# Fitting a nanobody to a ferredoxin surface

The target, a naphthalene/anthranilate 1,2-dioxygenase ferredoxin subunit from Alcaligenaceae, presents a site where acidic side chains lie among aliphatic and aromatic ones. A binder has to cover the greasy parts without stranding those charges away from water. All structures and outcomes here were computed by a model, and none was tested experimentally.

Target sequence: MTPPDDWREACLSNDLPEAGTLAVTLDEQVFCLYRVEGATYATADRCSHGRGSLSEGILEAHTIECPFHQGCFDIRTGAPTALPCNRPVKTYATREADGVVWLNTSPRDVAGQP

Starting nanobody: QVQLQESGGGLVQAGGSLRLSCAASRSDIRPFRRNWYRQPPGMQRELVATILSSGYTSYADSVKGRFTISRDRARNTVYLQMNSLKPEDTGVYYCNALSYDSDFRGSDDYWGQGTQVTVSS

Computed backbone of the complex, before any changes:
Amino acid sequence: MTPPDDWREACLSNDLPEAGTLAVTLDEQVFCLYRVEGATYATADRCSHGRGSLSEGILEAHTIECPFHQGCFDIRTGAPTALPCNRPVKTYATREADGVVWLNTSPRDVAGQP
Amino acid sequence: QVQLQESGGGLVQAGGSLRLSCAASRSDIRPFRRNWYRQPPGMQRELVATILSSGYTSYADSVKGRFTISRDRARNTVYLQMNSLKPEDTGVYYCNALSYDSDFRGSDDYWGQGTQVTVSS
Repeated sequence: MTPPDDWREACLSNDLPEAGTLAVTLDEQVFCLYRVEGATYATADRCSHGRGSLSEGILEAHTIECPFHQGCFDIRTGAPTALPCNRPVKTYATREADGVVWLNTSPRDVAGQP
Repeated sequence: QVQLQESGGGLVQAGGSLRLSCAASRSDIRPFRRNWYRQPPGMQRELVATILSSGYTSYADSVKGRFTISRDRARNTVYLQMNSLKPEDTGVYYCNALSYDSDFRGSDDYWGQGTQVTVSS
């Protein structure tokens, strides 16, 4: 049995180092991938506060800071962590196996389900 | 059952280009991870390039900027465009396709027969 259809190969594990970010495009949508303490996370790449790319921002612990607007988000939940940004970013489920990081393209908007 | 066939190898002068092709016998391998490996003389086989079913590509450091992996879904073919070739690129090049199971682990692993690339100085 193969992986469900909404799970997509996002990147190679070796291309996403600890404390790293990586922008990936799936079906013309851009996602930001993260690795923190060995675990992988994903959000939309576009900052909710503007046109900034989160993959070009600064990752500290589980907080990603947008490069242009000082918006900060928790990568686990998408919640803004500092004013003036009050709009969350979408998050997506990830899995990592056999050297590949997988991403579920259905956003997490219902009790942790994609 | 998937069969992979490499072509396009040969002898080329340093600085030259070659394009390798890997034709697959069945179109239903579209979700498979596709790889190019090479085995230099007297050395272990090494990964050169990967293309994921998503279109994501990745390369070994030694070939970045010189090699490009691509896919033609209509022809069930994956390509490796090799530019600015060096004698160090000499070896047998193998294409590979890997399927996944429902736990995202590698399941079926298919290899071509290999094609020789020789880069003369």

Numbering runs sequentially along each chain, not by an antibody scheme. Mutations always name binder residues. Each trial was built on and compared with the reference, the best design up to that point.

## 1. T50W and L52Q

In CDR2, T50 rested against target L12, and L52 against target E9 and C11. Once T50W and L52Q were introduced, the nanobody became a much weaker binder in the prediction. No reliable complex emerged. Tryptophan may have crowded the interface, or glutamine may have been too polar.

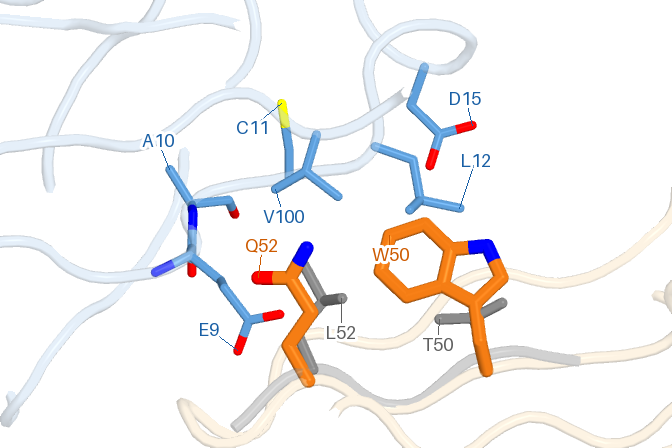
T50W and L52Q overlaid on the earlier pose near target E9, C11 and L12, with old side chains gray, new ones orange and target residues blue. The close-ups each come from a single predicted structure, whose polar contacts are dashed; the text goes by what most predictions agree on, which may be fewer bonds.

## 2. S53V and D101P

S53 hydrogen-bonded to target E9 through both backbone and side chain, while D101 grazed target M1, T2 and P3. For S53V with D101P, the predicted binding verdict was strongly unfavorable. The model could not place the binder with confidence. Valine lacks a hydroxyl and proline constrains CDR3, so either could have been responsible.

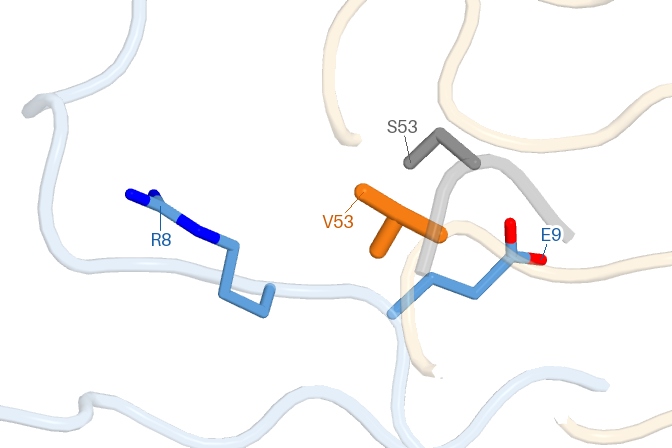
S53V beside target R8 and E9.

## 3. L98H and Y100I

In CDR3, L98 had no lasting contact, whereas Y100 lay against target P3, E9 and W102 and hydrogen-bonded to E9. Per the model, L98H with Y100I probably enhanced recognition of the target. Both new residues touched target D98, the histidine through a hydrogen bond. Binder R33 gained salt bridges to target E9 and D98, although binder F104 lost target P3 and W7. Better pairing of the acids may explain the gain. Both mutations entered the reference.

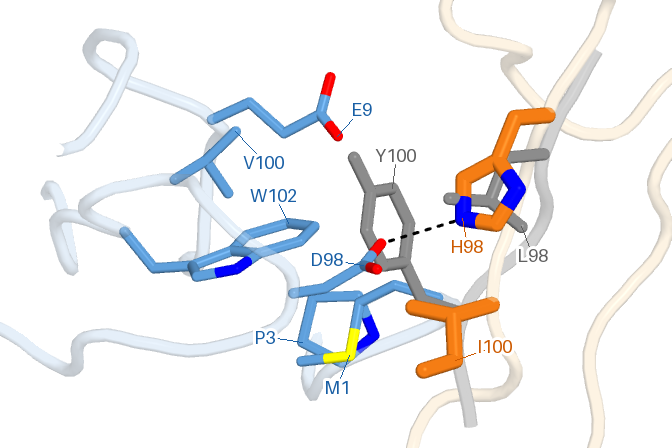
L98H and Y100I with target P3, E9, D98 and W102.

## 4. I29V and P31I

Neither I29 nor P31, in CDR1, touched the target consistently. With I29V and P31I in place, the nanobody became a tighter binder in the model. The new residues also stayed clear, but neighboring F32 settled against target E9, D98 and V100. Binder R33 lost its salt bridges, and S53 its backbone bond to target E9. Removing proline may have let the loop present its aromatic ring. Both mutations were carried forward.

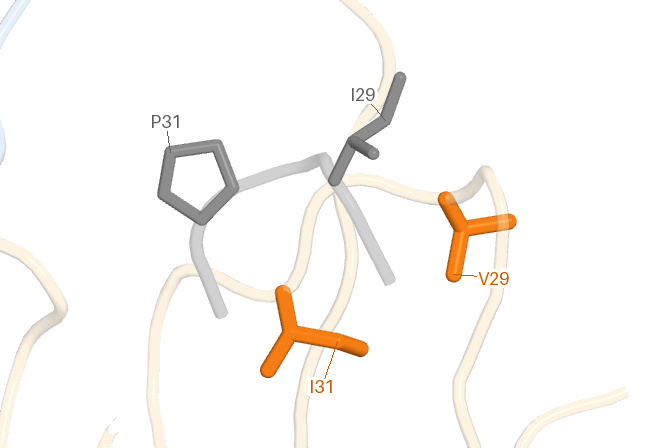
I29V and P31I, with the old binder overlaid on the new pose and no target residue close enough to draw.

## 5. R33M and S54F

R33 hydrogen-bonded to the backbone of target D98, and S54 to that of target E9, which it also lay against. The predicted verdict on R33M with S54F was strongly unfavorable. No convincing pose remained. Neither new side chain can donate a hydrogen bond, which plausibly cost both anchors.

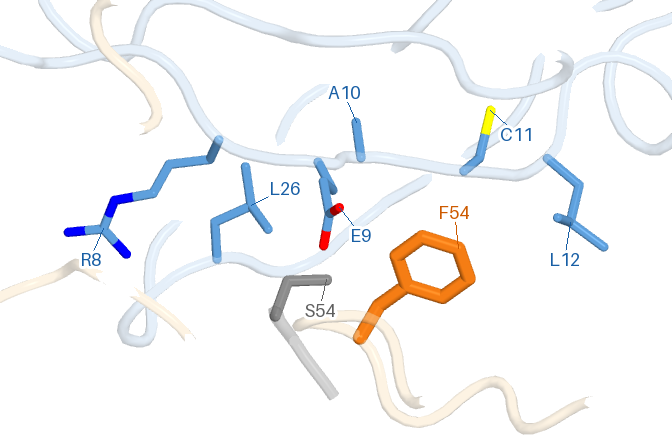
S54F near target R8, E9 and L26.

## 6. R33K and Y56I

R33 held the backbone of target D98, while Y56 covered target C11 and V24 and hydrogen-bonded to target D15. Per the model, R33K with Y56I probably impaired recognition severely. The binder's placement became uncertain. Lysine keeps the charge but not arginine's bonding geometry, and isoleucine lacks tyrosine's ring and hydroxyl. Either loss could have mattered.

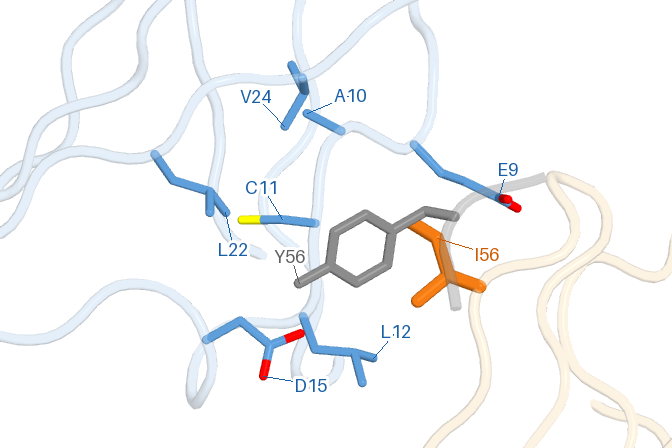
Y56I near target C11, D15 and V24.

## 7. R33S and F104W

R33 bonded to the target's D98 backbone, and F104 nestled against target W7, R95 and W102. Introducing R33S and F104W made the nanobody a far weaker predicted binder. The model settled on no dependable arrangement. Serine was perhaps too short to reach, or tryptophan too large to fit.

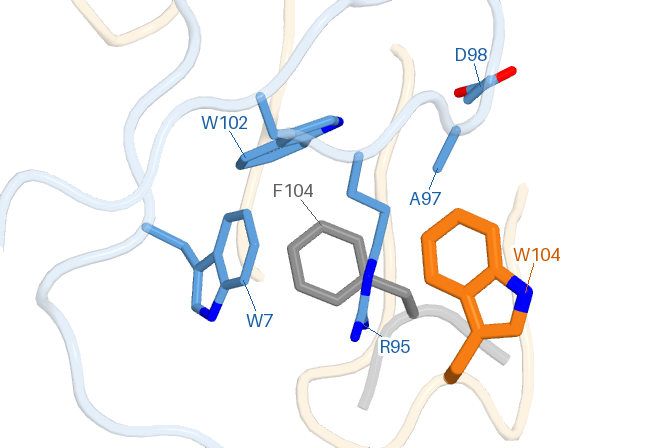
F104W overlaid on the earlier pose near target W7, R95 and W102.

## 8. S58D and D103N

S58 touched target L12 and hydrogen-bonded to target D15, while D103 only brushed target R95. For S58D with D103N, the computed verdict was strongly unfavorable. No trustworthy complex formed. Aspartate would put a negative charge beside target D15, a likely source of repulsion, though D103N may have contributed.

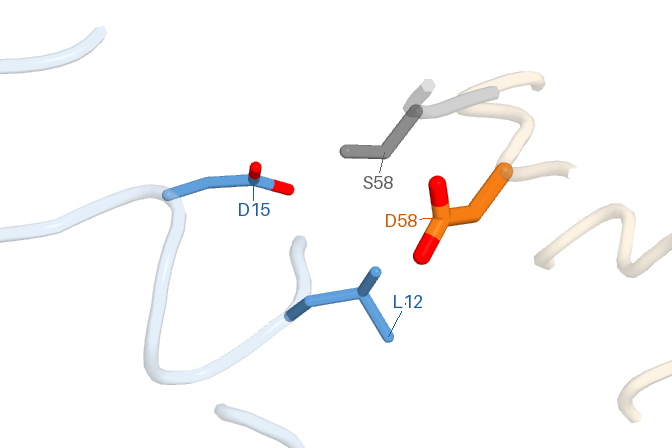
S58D beside target L12 and D15.

## 9. S54P and F104N

S54 bonded to the target's E9 backbone, and F104 met target W7, R95 and W102. The model indicated that S54P with F104N probably damaged recognition badly. The pose was again unresolved. Proline cannot donate a hydrogen bond, and asparagine is a poor substitute for a ring among tryptophans, so both sites may have suffered.

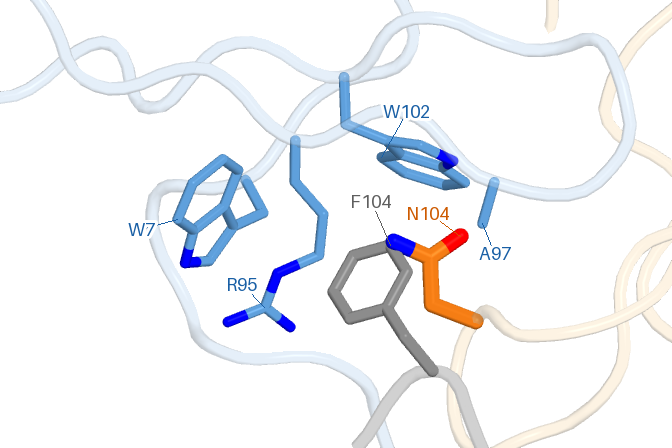
F104N near target W7, R95 and W102.

## 10. S102R and F104T

S102 had no persistent contact, while F104 occupied the patch formed by target W7, R95 and W102. Once S102R and F104T were introduced, predicted binding became much weaker. Neither new residue engaged the target steadily, and binder F32 lost target D98 and V100. Threonine was probably too small to cover the aromatic patch.

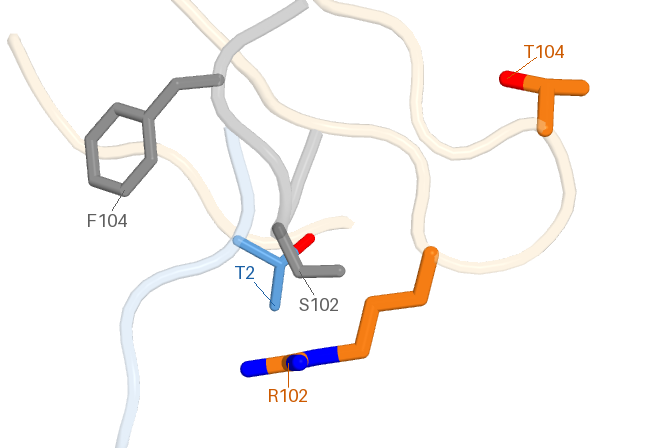
S102R and F104T near target T2, with the old binder overlaid on the new pose.

## 11. L52W and S107Y

L52 fitted against target E9, C11 and V100, while S107 skimmed target D98. The modelled verdict on L52W with S107Y was strongly unfavorable. No credible pose was found. Both mutations added bulk, and tryptophan may have overfilled the space that leucine occupied.

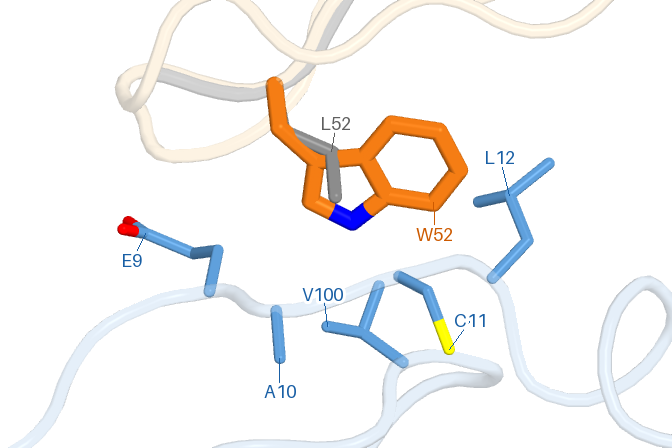
L52W overlaid on the earlier pose near target E9, C11 and V100.

## 12. Y56M and S99N

Y56 joined target C11 and V24 to a hydrogen bond with target D15, while S99 hardly reached target D98. Per the model, Y56M with S99N probably impaired recognition greatly. M56 made no steady contact, and N99 touched target T2. Binder R33 regained its salt bridges, but F32 lost target E9, D98 and V100. As with isoleucine, hydrophobicity alone seemed unable to replace tyrosine.

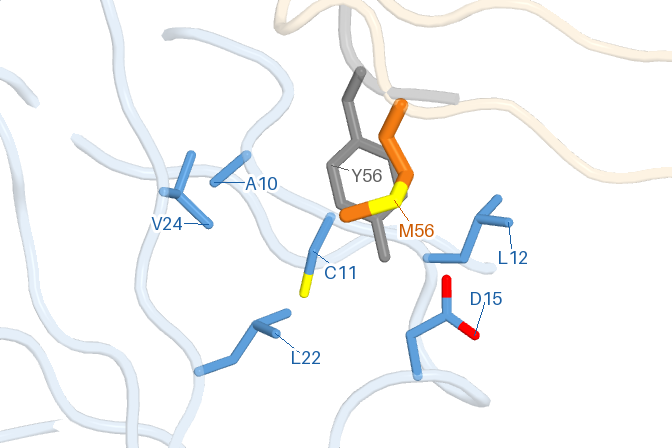
Y56M near target C11, D15 and V24.

## 13. S53D and D109E

S53 hydrogen-bonded to target E9, and D109 had no regular target contact. With S53D and D109E, the nanobody became a tighter predicted binder. E109 stayed out of the interface, and D53 sat close to the like charge of target E9. These contacts did not explain the gain, but they suggested that the serine hydroxyl was dispensable. Both mutations joined the reference.

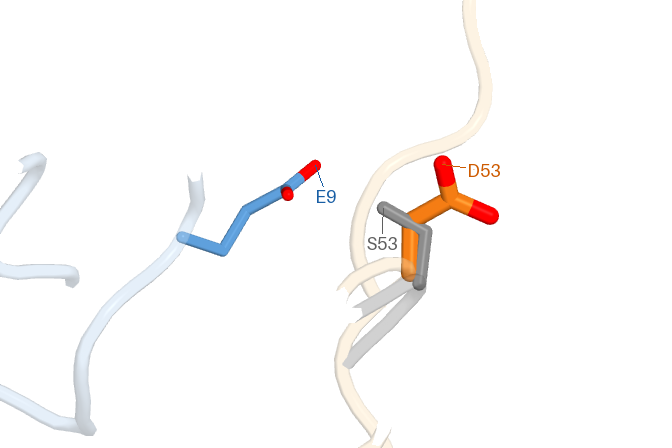
S53D beside target E9.

## 14. L52I and D103E

L52 contacted target E9, C11 and V100, and D103 lightly touched target R95. For L52I with D103E, the predicted verdict was strongly unfavorable. I52 kept target E9 and C11 but lost V100, while E103 remained marginal. Binder F104 lost target A97, and a new hydrogen bond from binder S107 to target D98 did not compensate. Leucine's particular shape may matter, since glutamine and tryptophan had also fared badly.

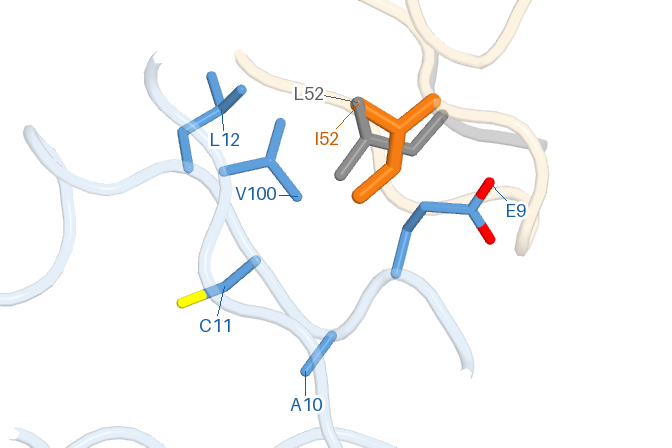
L52I near target E9, C11 and V100.

## 15. S99T and G106S

S99 grazed target D98, and G106 had no sustained contact. Per the model, S99T with G106S probably left recognition intact. Neither new residue touched the target steadily, which may explain the tolerance. Binder S54 gained a backbone hydrogen bond to target E9, and binder I100 reached target P3, but the reference stayed unchanged.

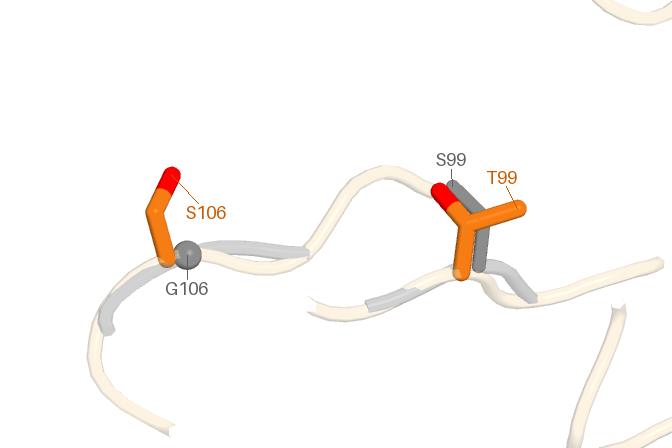
S99T and G106S, with no target residue close enough to draw.

## 16. S54T and S58A

S54 hydrogen-bonded to the backbone of target E9, and S58 to target D15 while touching target L12. Once S54T and S58A were introduced, the nanobody became a weaker binder in the prediction. T54 kept its bond and added contacts with target R8 and L26. A58 kept target L12 but lost the bond to D15, and binder R33 released the target's D98 backbone. The missing hydrogen bonds probably outweighed the extra packing.

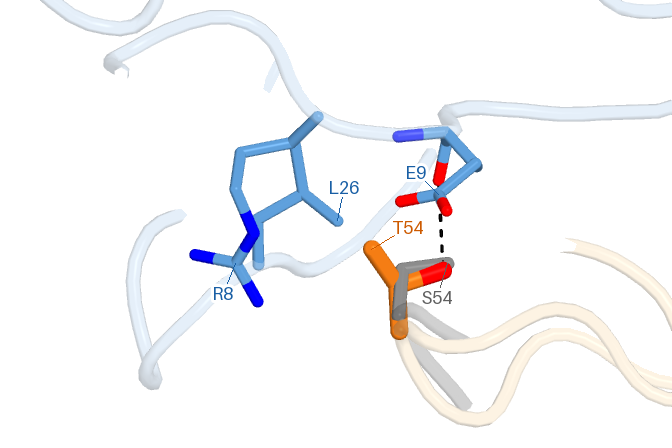
S54T near target R8, E9 and L26.

## What the predictions favor

The best design came from trial 13 and carried I29V, P31I, S53D, L98H, Y100I and D109E. Its predicted binding was far better than that of the start, and its interface was modelled with confidence.

Final sequence: QVQLQESGGGLVQAGGSLRLSCAASRSDVRIFRRNWYRQPPGMQRELVATILDSGYTSYADSVKGRFTISRDRARNTVYLQMNSLKPEDTGVYYCNAHSIDSDFRGSDEYWGQGTQVTVSS

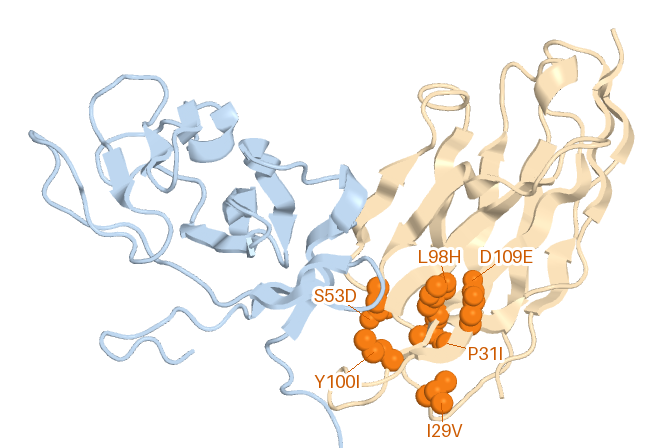
The whole final complex, with the target pale blue, the binder pale orange and side chains that differ from the start as orange spheres.

Because mutations came in pairs, every preference for a single position is an inference. The predictions favored closely fitted nonpolar side chains: binder L52 against target C11 and V100, binder F32 against target V100 and W102, and binder F104 on the patch around target W7, R95 and W102. Binder Y56 served both sides of the site's chemistry, covering target C11 and V24 while bonding to D15.

Around these, the model favored well-placed hydrogen-bond donors: binder R33 and H98 for target D98, and small hydroxyl residues at binder 54 and 58 for the target's E9 backbone and D15. In the final design, binder R30 also formed a salt bridge with target E9, and binder T50 rested on target L12.

The predictions argued against extra bulk at binder 50, 52 or 54, against replacing binder R33, L52, Y56 or F104 even with similar residues, and against an acid facing target D15. An acid at binder 53 was nonetheless accepted near target E9. All the gains came with those anchors left in place and neighboring loop residues changed.